The target was a DNA-binding response regulator from a Chloroflexota bacterium.

Target sequence: MSTQHANKISVLVADDHPPLRAGIRLMLSKTPDIYIIGEAGNGDEVAKLLDKLHPDVILLDLKMPNFSPSGFEKWARENYPETVTLVLTAHDRDAYLANMMESGAVGYLDKEMRAEQLISAIRRAALGEDLYTEQQKIRISKWQEGVEKKWNSLSEREKQVLRLLAEGIANKDISSRLYISLKTADKHIERIYQKLEVTSRAEAVVWAIENSSDFPY

Starting minibinder sequence: SVEERLRSFEREFEEILERASRIIEKFRRSRSNSPKARRRRIRSLRYLARRFSMFFSRLQRFLRRNR

Predicted starting complex, target first:
Amino acid sequence: MSTQHANKISVLVADDHPPLRAGIRLMLSKTPDIYIIGEAGNGDEVAKLLDKLHPDVILLDLKMPNFSPSGFEKWARENYPETVTLVLTAHDRDAYLANMMESGAVGYLDKEMRAEQLISAIRRAALGEDLYTEQQKIRISKWQEGVEKKWNSLSEREKQVLRLLAEGIANKDISSRLYISLKTADKHIERIYQKLEVTSRAEAVVWAIENSSDFPY
Amino acid sequence: SVEERLRSFEREFEEILERASRIIEKFRRSRSNSPKARRRRIRSLRYLARRFSMFFSRLQRFLRRNR
Repeated sequence: MSTQHANKISVLVADDHPPLRAGIRLMLSKTPDIYIIGEAGNGDEVAKLLDKLHPDVILLDLKMPNFSPSGFEKWARENYPETVTLVLTAHDRDAYLANMMESGAVGYLDKEMRAEQLISAIRRAALGEDLYTEQQKIRISKWQEGVEKKWNSLSEREKQVLRLLAEGIANKDISSRLYISLKTADKHIERIYQKLEVTSRAEAVVWAIENSSDFPY
Repeated sequence: SVEERLRSFEREFEEILERASRIIEKFRRSRSNSPKARRRRIRSLRYLARRFSMFFSRLQRFLRRNR
């Protein structure tokens, strides 16, 4: 019994949707070499159970309340490098894909995948394999190049303004800190929107936060 | 500026080295030779290898563009 468990792959399922977790339990019930060691419905639970249970693999949903998946993954890599994360999500956007790979996740999987695909992914992840497809690698590379081009298109002043936006600093305080007029600060912000191809302050802030680790301020 | 980017690469490299040091310390404290412990060590080393590979690929591209 203990020798059997020593060869088994332990999985922590982190998703706030009980029917999905039940579906995963059903999919894995057919496997003698994989077992669910715990289930978490929110970010606090996943962090606590990671520390308590030391799973081999985390199946991580991106969509949980007040949860930063990339922040969690960076923390997990630093503190539990022996545990690997497979993202399991319905949200297949280039930014999410790139950010999770850069944070250390070993794969990015569709929630609607078949049981055989999920089982194979868990086994490969437990062996230490990276599970990104060639198409996902192309998407990540193109996203990173696009991010770099957008960053490089910003003037030095625009980069300073963007950093302050990402810190939550109001436009008038940005103008004060940079010793420029409010009109000038607003013009920089407008050009930032154009160059980053975003339409709002919120989108510019998200862009900066999601990509801040790649660029100096 | 090019200088700011070089400093950012230097900081990132330091971070990767610090993570590698912590992983190595965990290996040194672990005495287990079980298949599970070996898989965990391999996974940690693969993570480090990927981090270094991604870092150097980005650094080489940057240096090629700023000759």

All structures and binding outcomes described here were predicted computationally, and none was measured in an experiment.

## Variant 1: Ile23Leu

Ile23Leu, in the binder's first helix, was expected to make little difference to binding. It exchanged one branched hydrophobic side chain for its isomer. Neither the starting design nor the variant could be placed on the target with confidence, and the starting design remained the parent, the best design so far.

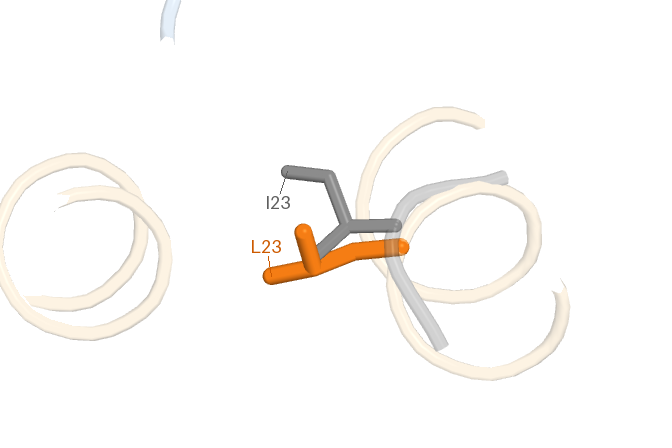
Close-up of Ile23Leu with the old binder laid onto the new pose, the old side chain gray and the new one orange; target residues, blue in the close-ups, are too distant to be drawn here. Only one of the repeated predictions is pictured each time, with dashes for its possible hydrogen bonds; only those that persist from model to model count as bonds in the text.

## Variant 2: Lys36His

Lys36His, in the second helix, was expected to hurt binding and was discarded. A long, positively charged side chain became a shorter, mostly neutral ring, but with no reliable pose for either design, the loss could not be traced to a contact.

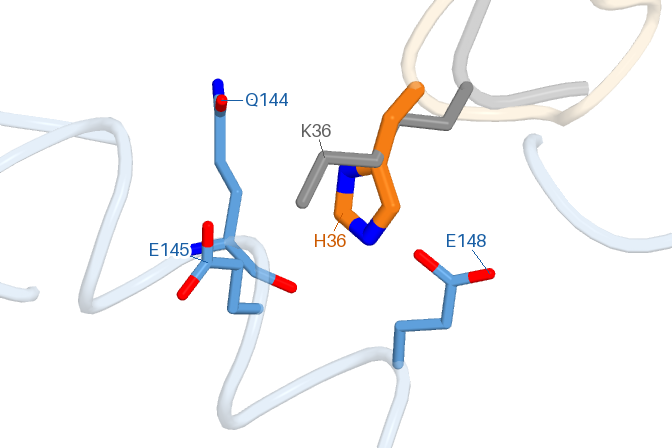
Lys36His with target Gln144, Glu145 and Glu148, the old binder laid onto the new pose.

## Variant 3: Glu15Arg and Met54Leu

Glu15Arg in the first helix and Met54Leu in the second together left predicted binding about where it was. One reversed a charge and the other preserved hydrophobic character. The binder's placement stayed uncertain, and neither substitution was kept.

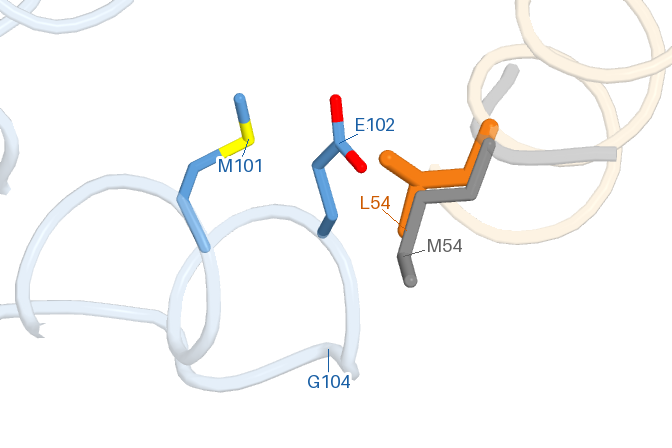
Met54Leu with target Met101, Glu102 and Gly104, the old binder laid onto the new pose.

## Variant 4: Arg65Leu

Arg65Leu, at the end of the second helix, was expected to help, and this variant became the parent. The binder now adopted a confident pose, in which Leu65 lay against target Glu145 and Glu148. Although these residues are acidic, their side chains have nonpolar stems on which a leucine can rest. Such packing, perhaps aided by the removal of one charge from an arginine-rich segment, may have settled this end of the helix.

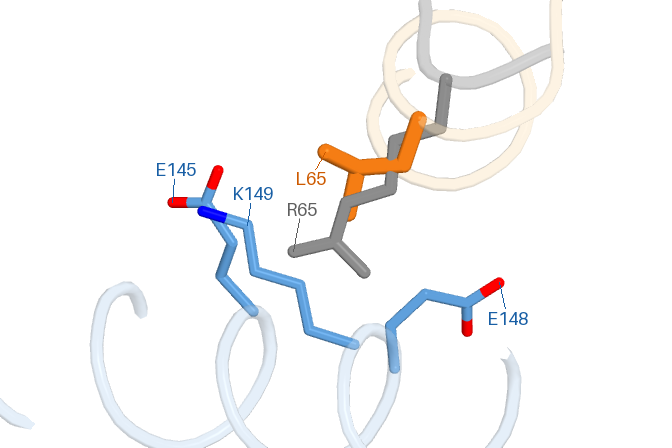
Arg65Leu with target Glu145, Glu148 and Lys149, the old binder laid onto the new pose.

## Variant 5: Arg50Val and Phe62Leu

The second-helix pair Arg50Val and Phe62Leu was expected to hurt binding severely, and was rejected. In the parent, Arg50 formed a hydrogen bond to the backbone of target Gly128, while Phe62 only grazed target Glu148. The variant had no dependable pose. Valine cannot make that side-chain hydrogen bond and is less favorable in a helix, which made position 50 a plausible cause, although Phe62 may also have supported the binder's own fold.

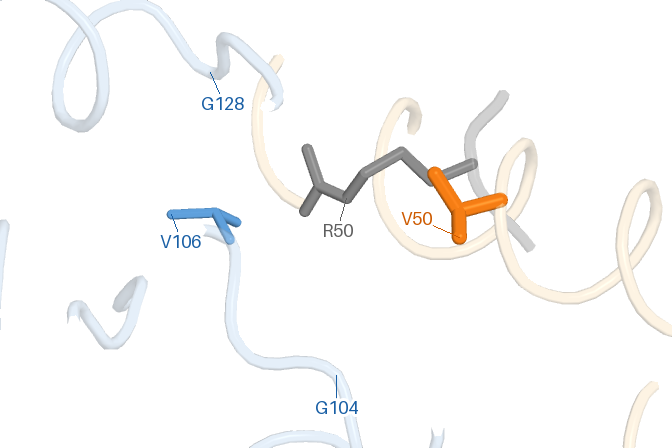
Arg50Val with target Gly104, Val106 and Gly128.

## Variant 6: Arg46Leu and Met54Phe

Combining Arg46Leu with Met54Phe, both in the second helix, was predicted to hurt. Arg46 had donated a hydrogen bond to the backbone of target Leu127 and rested against Gly128, and Met54 had packed against target Met101 and Glu102. With both replaced, the pose became uncertain. Leucine offers no side-chain donor, and a rigid phenyl ring may have fitted poorly where flexible methionine had sat. The two effects could not be separated, and the parent was retained.

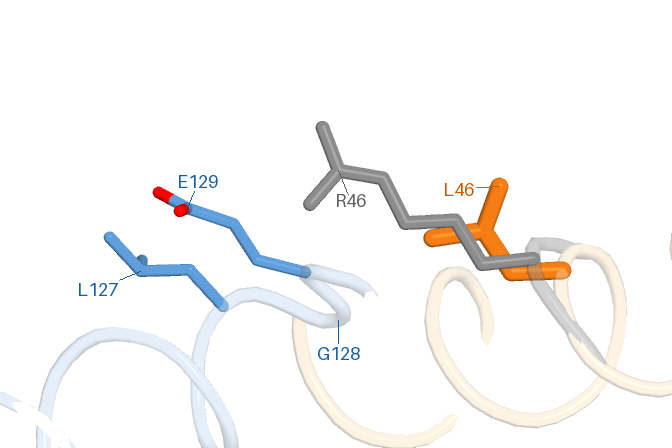
Arg46Leu with target Leu127, Gly128 and Glu129.

## Variant 7: Arg58Leu and Asn66Gln

Arg58Leu in the second helix, made with Asn66Gln in the loop after it, was expected to hurt and was dropped. The parent's Arg58 formed a salt bridge with target Asp214, and its Asn66 was hydrogen bonded to target Glu148 and Asn152. The variant could not be positioned reliably. Leucine removed the charge, while glutamine kept the amide but extended it by one carbon, possibly beyond its partners. Either change could have been responsible.

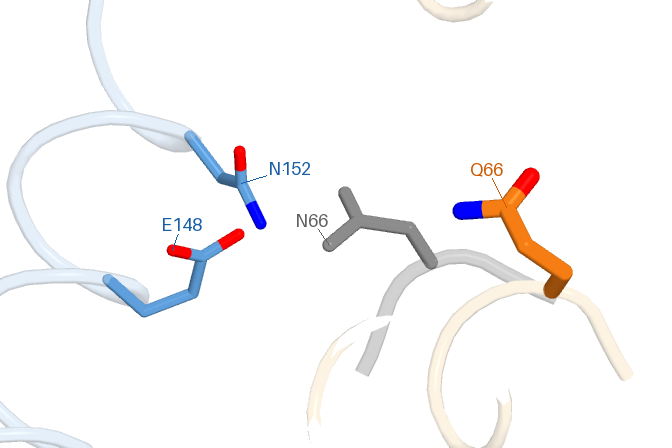
Asn66Gln with target Glu148 and Asn152, the variant laid onto the earlier design's pose.

## Variant 8: Glu10Ala and Ile42Leu

Glu10Ala in the first helix and Ile42Leu in the second were together expected to help, and both were carried forward. Position 10 had no stable contact with the target before or after, and Leu42 merely brushed target Leu127, as isoleucine had.

The contacts changed elsewhere. Binder Arg39 gained a hydrogen bond to the backbone of target Asn7, Arg40 a salt bridge with target Glu82, and Arg46 packing against target Glu129, while binder Ser8 lost its contact with target Pro216. Alanine and leucine both favor helices, so the benefit may have been indirect, but neither substitution could be credited alone.

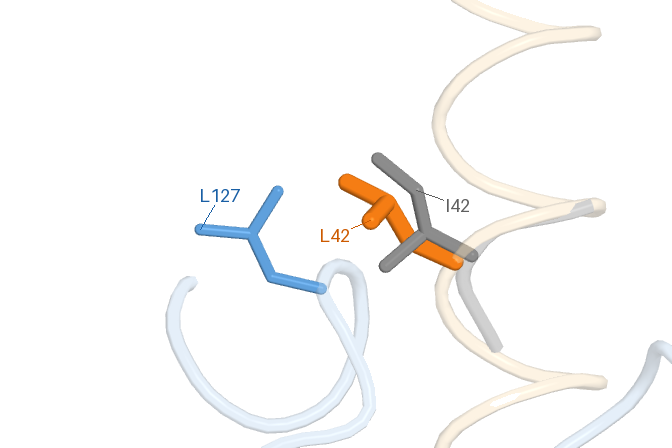
Ile42Leu with target Leu127.

## Variant 9: Arg22Met and Pro35Ile

No appreciable change in binding was predicted for Arg22Met in the first helix with Pro35Ile at the start of the second. Methionine gave up the salt bridge between Arg22 and target Glu78 and found no lasting contact in its place. Ile35 packed against target Asn7, as proline had. The salt bridge therefore appeared dispensable, unless isoleucine compensated for its loss. The parent stayed as it was.

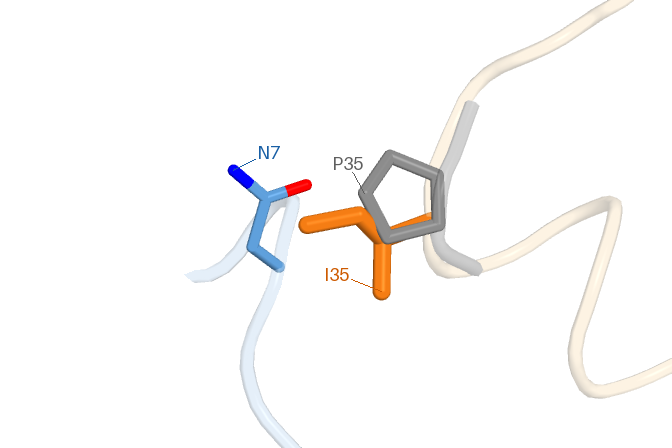
Pro35Ile with target Asn7.

## Variant 10: Arg19His

Arg19His, in the first helix, was expected to help and gave the next parent. Arginine had made hydrogen bonds to the backbone of target Arg77 and Glu78 and packed against Glu78 and Pro81. Histidine retained only the hydrogen bond and packing with Glu78.

Elsewhere, binder Ile23 came to rest on target Pro81, Arg40 bonded to the backbone of target His54, and Arg43 packed against target Glu82. The three contacts gained in variant 8 disappeared. The shorter side chain may have let the helices seat differently, and it also removed a positive charge near target Arg77.

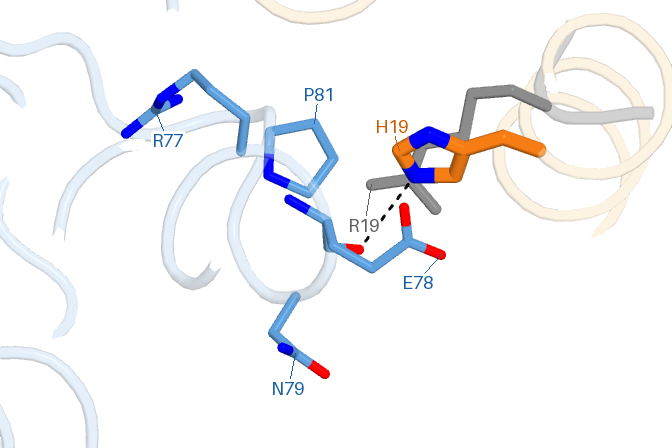
Arg19His with target Arg77, Glu78, Asn79 and Pro81.

## Variant 11: Ser44Met

Ser44Met, in the second helix, was expected neither to help nor to hurt, and was not adopted. Serine's hydrogen bond to the backbone of target Glu82 gave way to methionine packing against Pro81 and Glu82. Binder Lys36 and Arg39 gained hydrogen bonds to the backbone of target Lys8 and Asn7, respectively, while binder Arg43 lost its packing on Glu82. The gains and losses seemed to balance.

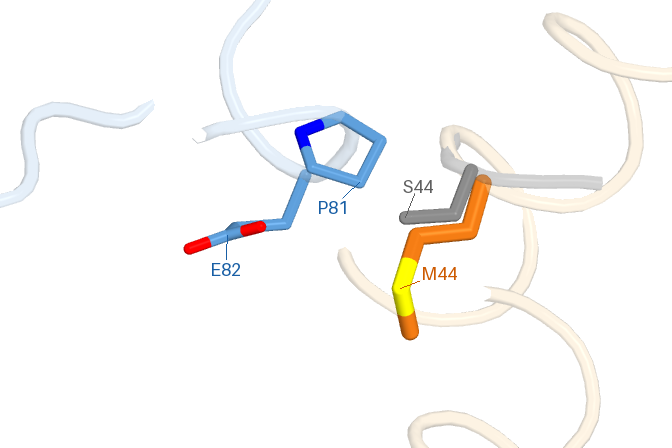
Ser44Met with target Pro81 and Glu82.

## Variant 12: Lys26Arg and Ser32Asp

Lys26Arg in the first helix and Ser32Asp in the connecting loop were jointly expected to hurt, so neither was kept. Arg26 preserved lysine's salt bridge with target Glu82, and position 32 made no persistent target contact in either design. The contacts thus did not explain the result. An altered loop conformation or an added negative charge near a partly acidic surface remained possible causes.

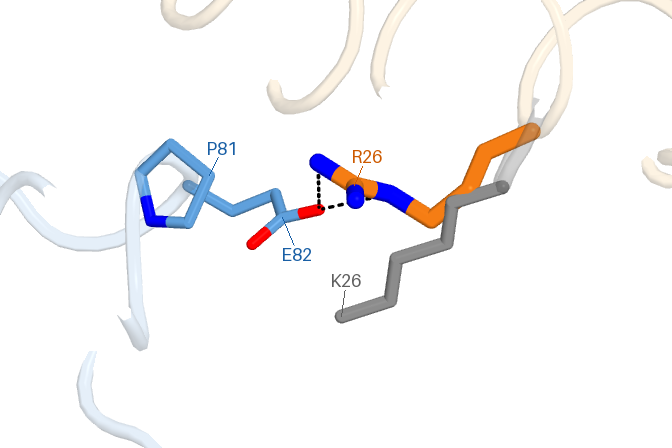
Lys26Arg with target Pro81 and Glu82.

## Variant 13: Arg64His

Arg64His, near the end of the second helix, was predicted to hurt and was set aside. Arginine had formed a salt bridge with target Glu145, whereas histidine held no steady contact. Binder Arg5 also lost its salt bridge with target Glu148 and its packing on Phe215, and binder Arg61 lost its hydrogen bond to target Gln144. A new salt bridge between binder Arg40 and target Glu82 evidently did not compensate. Arginine's reach and charge at position 64 probably helped secure the neighboring ends of both helices.

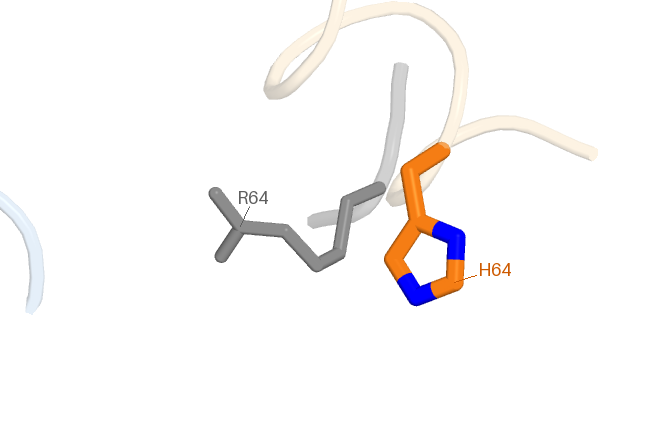
Arg64His with the old binder laid onto the new pose and no target residue near enough to be drawn.

## Variant 14: Glu4Leu and Glu12Ala

Two first-helix substitutions, Glu4Leu and Glu12Ala, were expected to help and were incorporated into the parent. Glu4 had lightly touched target Pro216 and Tyr217, and leucine touched only Pro216, just as lightly. Position 12 had no consistent target contact in either form, and binder Arg43 lost its packing against target Leu127. These contacts did not account for the gain. Removing two negative charges may have eased repulsion from the target's acidic residues, or the new residues may have stabilized the helix.

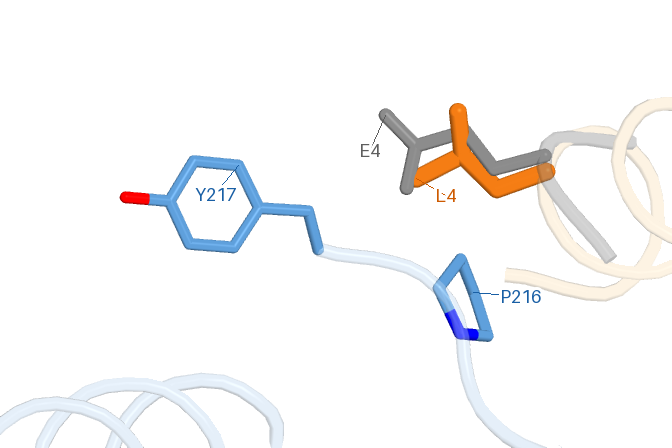
Glu4Leu with target Pro216 and Tyr217.

## Variant 15: Met54Leu

Tested alone, the second-helix substitution Met54Leu was expected to leave binding essentially unchanged. Leucine packed against target Met101 as methionine had, suggesting that either medium-sized hydrophobic side chain suited the site. Met54 was retained.

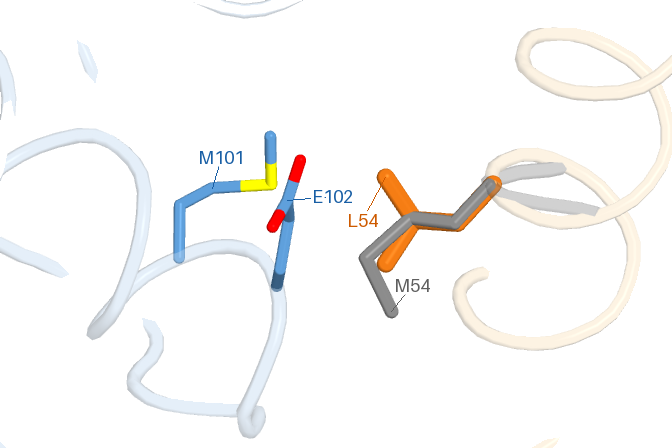
Met54Leu with target Met101 and Glu102.

## Variant 16: Ile16Ala

Ile16Ala, in the first helix, had no clear effect on predicted binding. Neither side chain engaged the target steadily, and the loss of hydrophobic bulk appeared to be tolerated. The parent kept Ile16.

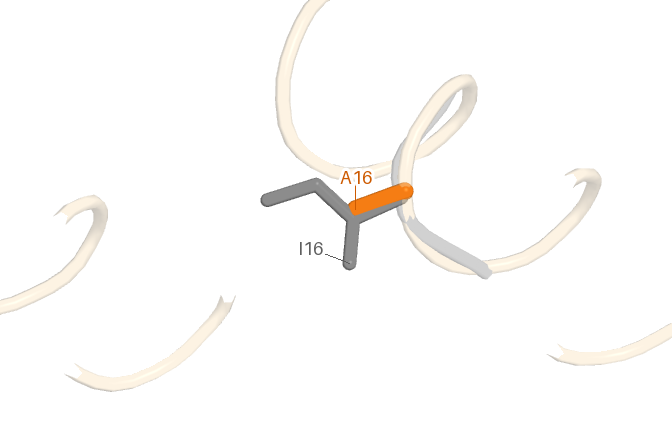
Ile16Ala, with no target residue close enough to be drawn.

## The resulting design

The best design was variant 14, which carried Glu4Leu, Glu10Ala, Glu12Ala, Arg19His, Ile42Leu and Arg65Leu. It had a confidently modelled interface and was predicted to bind far better than the starting design.

Final sequence: SVELRLRSFARAFEEILEHASRIIEKFRRSRSNSPKARRRRLRSLRYLARRFSMFFSRLQRFLRLNR

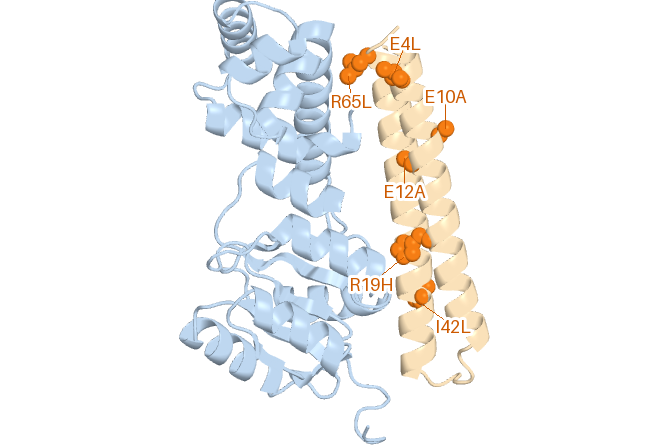
The final complex, with the target pale blue, the binder pale orange and the side chains that differ from the start shown as orange spheres.

## What the predictions favored

The predictions favored long, positively charged side chains facing the target's acidic residues and exposed backbone. At one end of the binder, Arg5, Arg58 and Arg64 paired with target Glu148, Asp214 and Glu145, respectively, supported by hydrogen bonds from Arg61 and Asn66. In the middle, Arg46 and Arg50 bound the backbone of target Leu127 and Gly128, and Arg51 paired with target Glu78. At the other end, Lys36, Arg40 and Arg43 converged on target Asp56, while Lys26 met target Glu82. Several of these roles rested on the modelled structure alone.

Other binder positions suited uncharged residues: leucine at 65 against target Glu145, Glu148 and Lys149, histidine at 19 beside target Glu78, and methionine or leucine at 54 against target Met101. Binder Ile23 and Tyr47 packed on target Pro81. Helix-favoring nonpolar residues in place of the glutamates at 4, 10 and 12 were also favored, though only as parts of paired substitutions.

The predictions argued against histidine at binder position 64 and, before any pose was established, at 36. They also disfavored combining Lys26Arg with Ser32Asp. Above all, they warned against nonpolar replacements for Arg46, Arg50 or Arg58: each was tested alongside a second substitution, but every such variant lost its confident pose.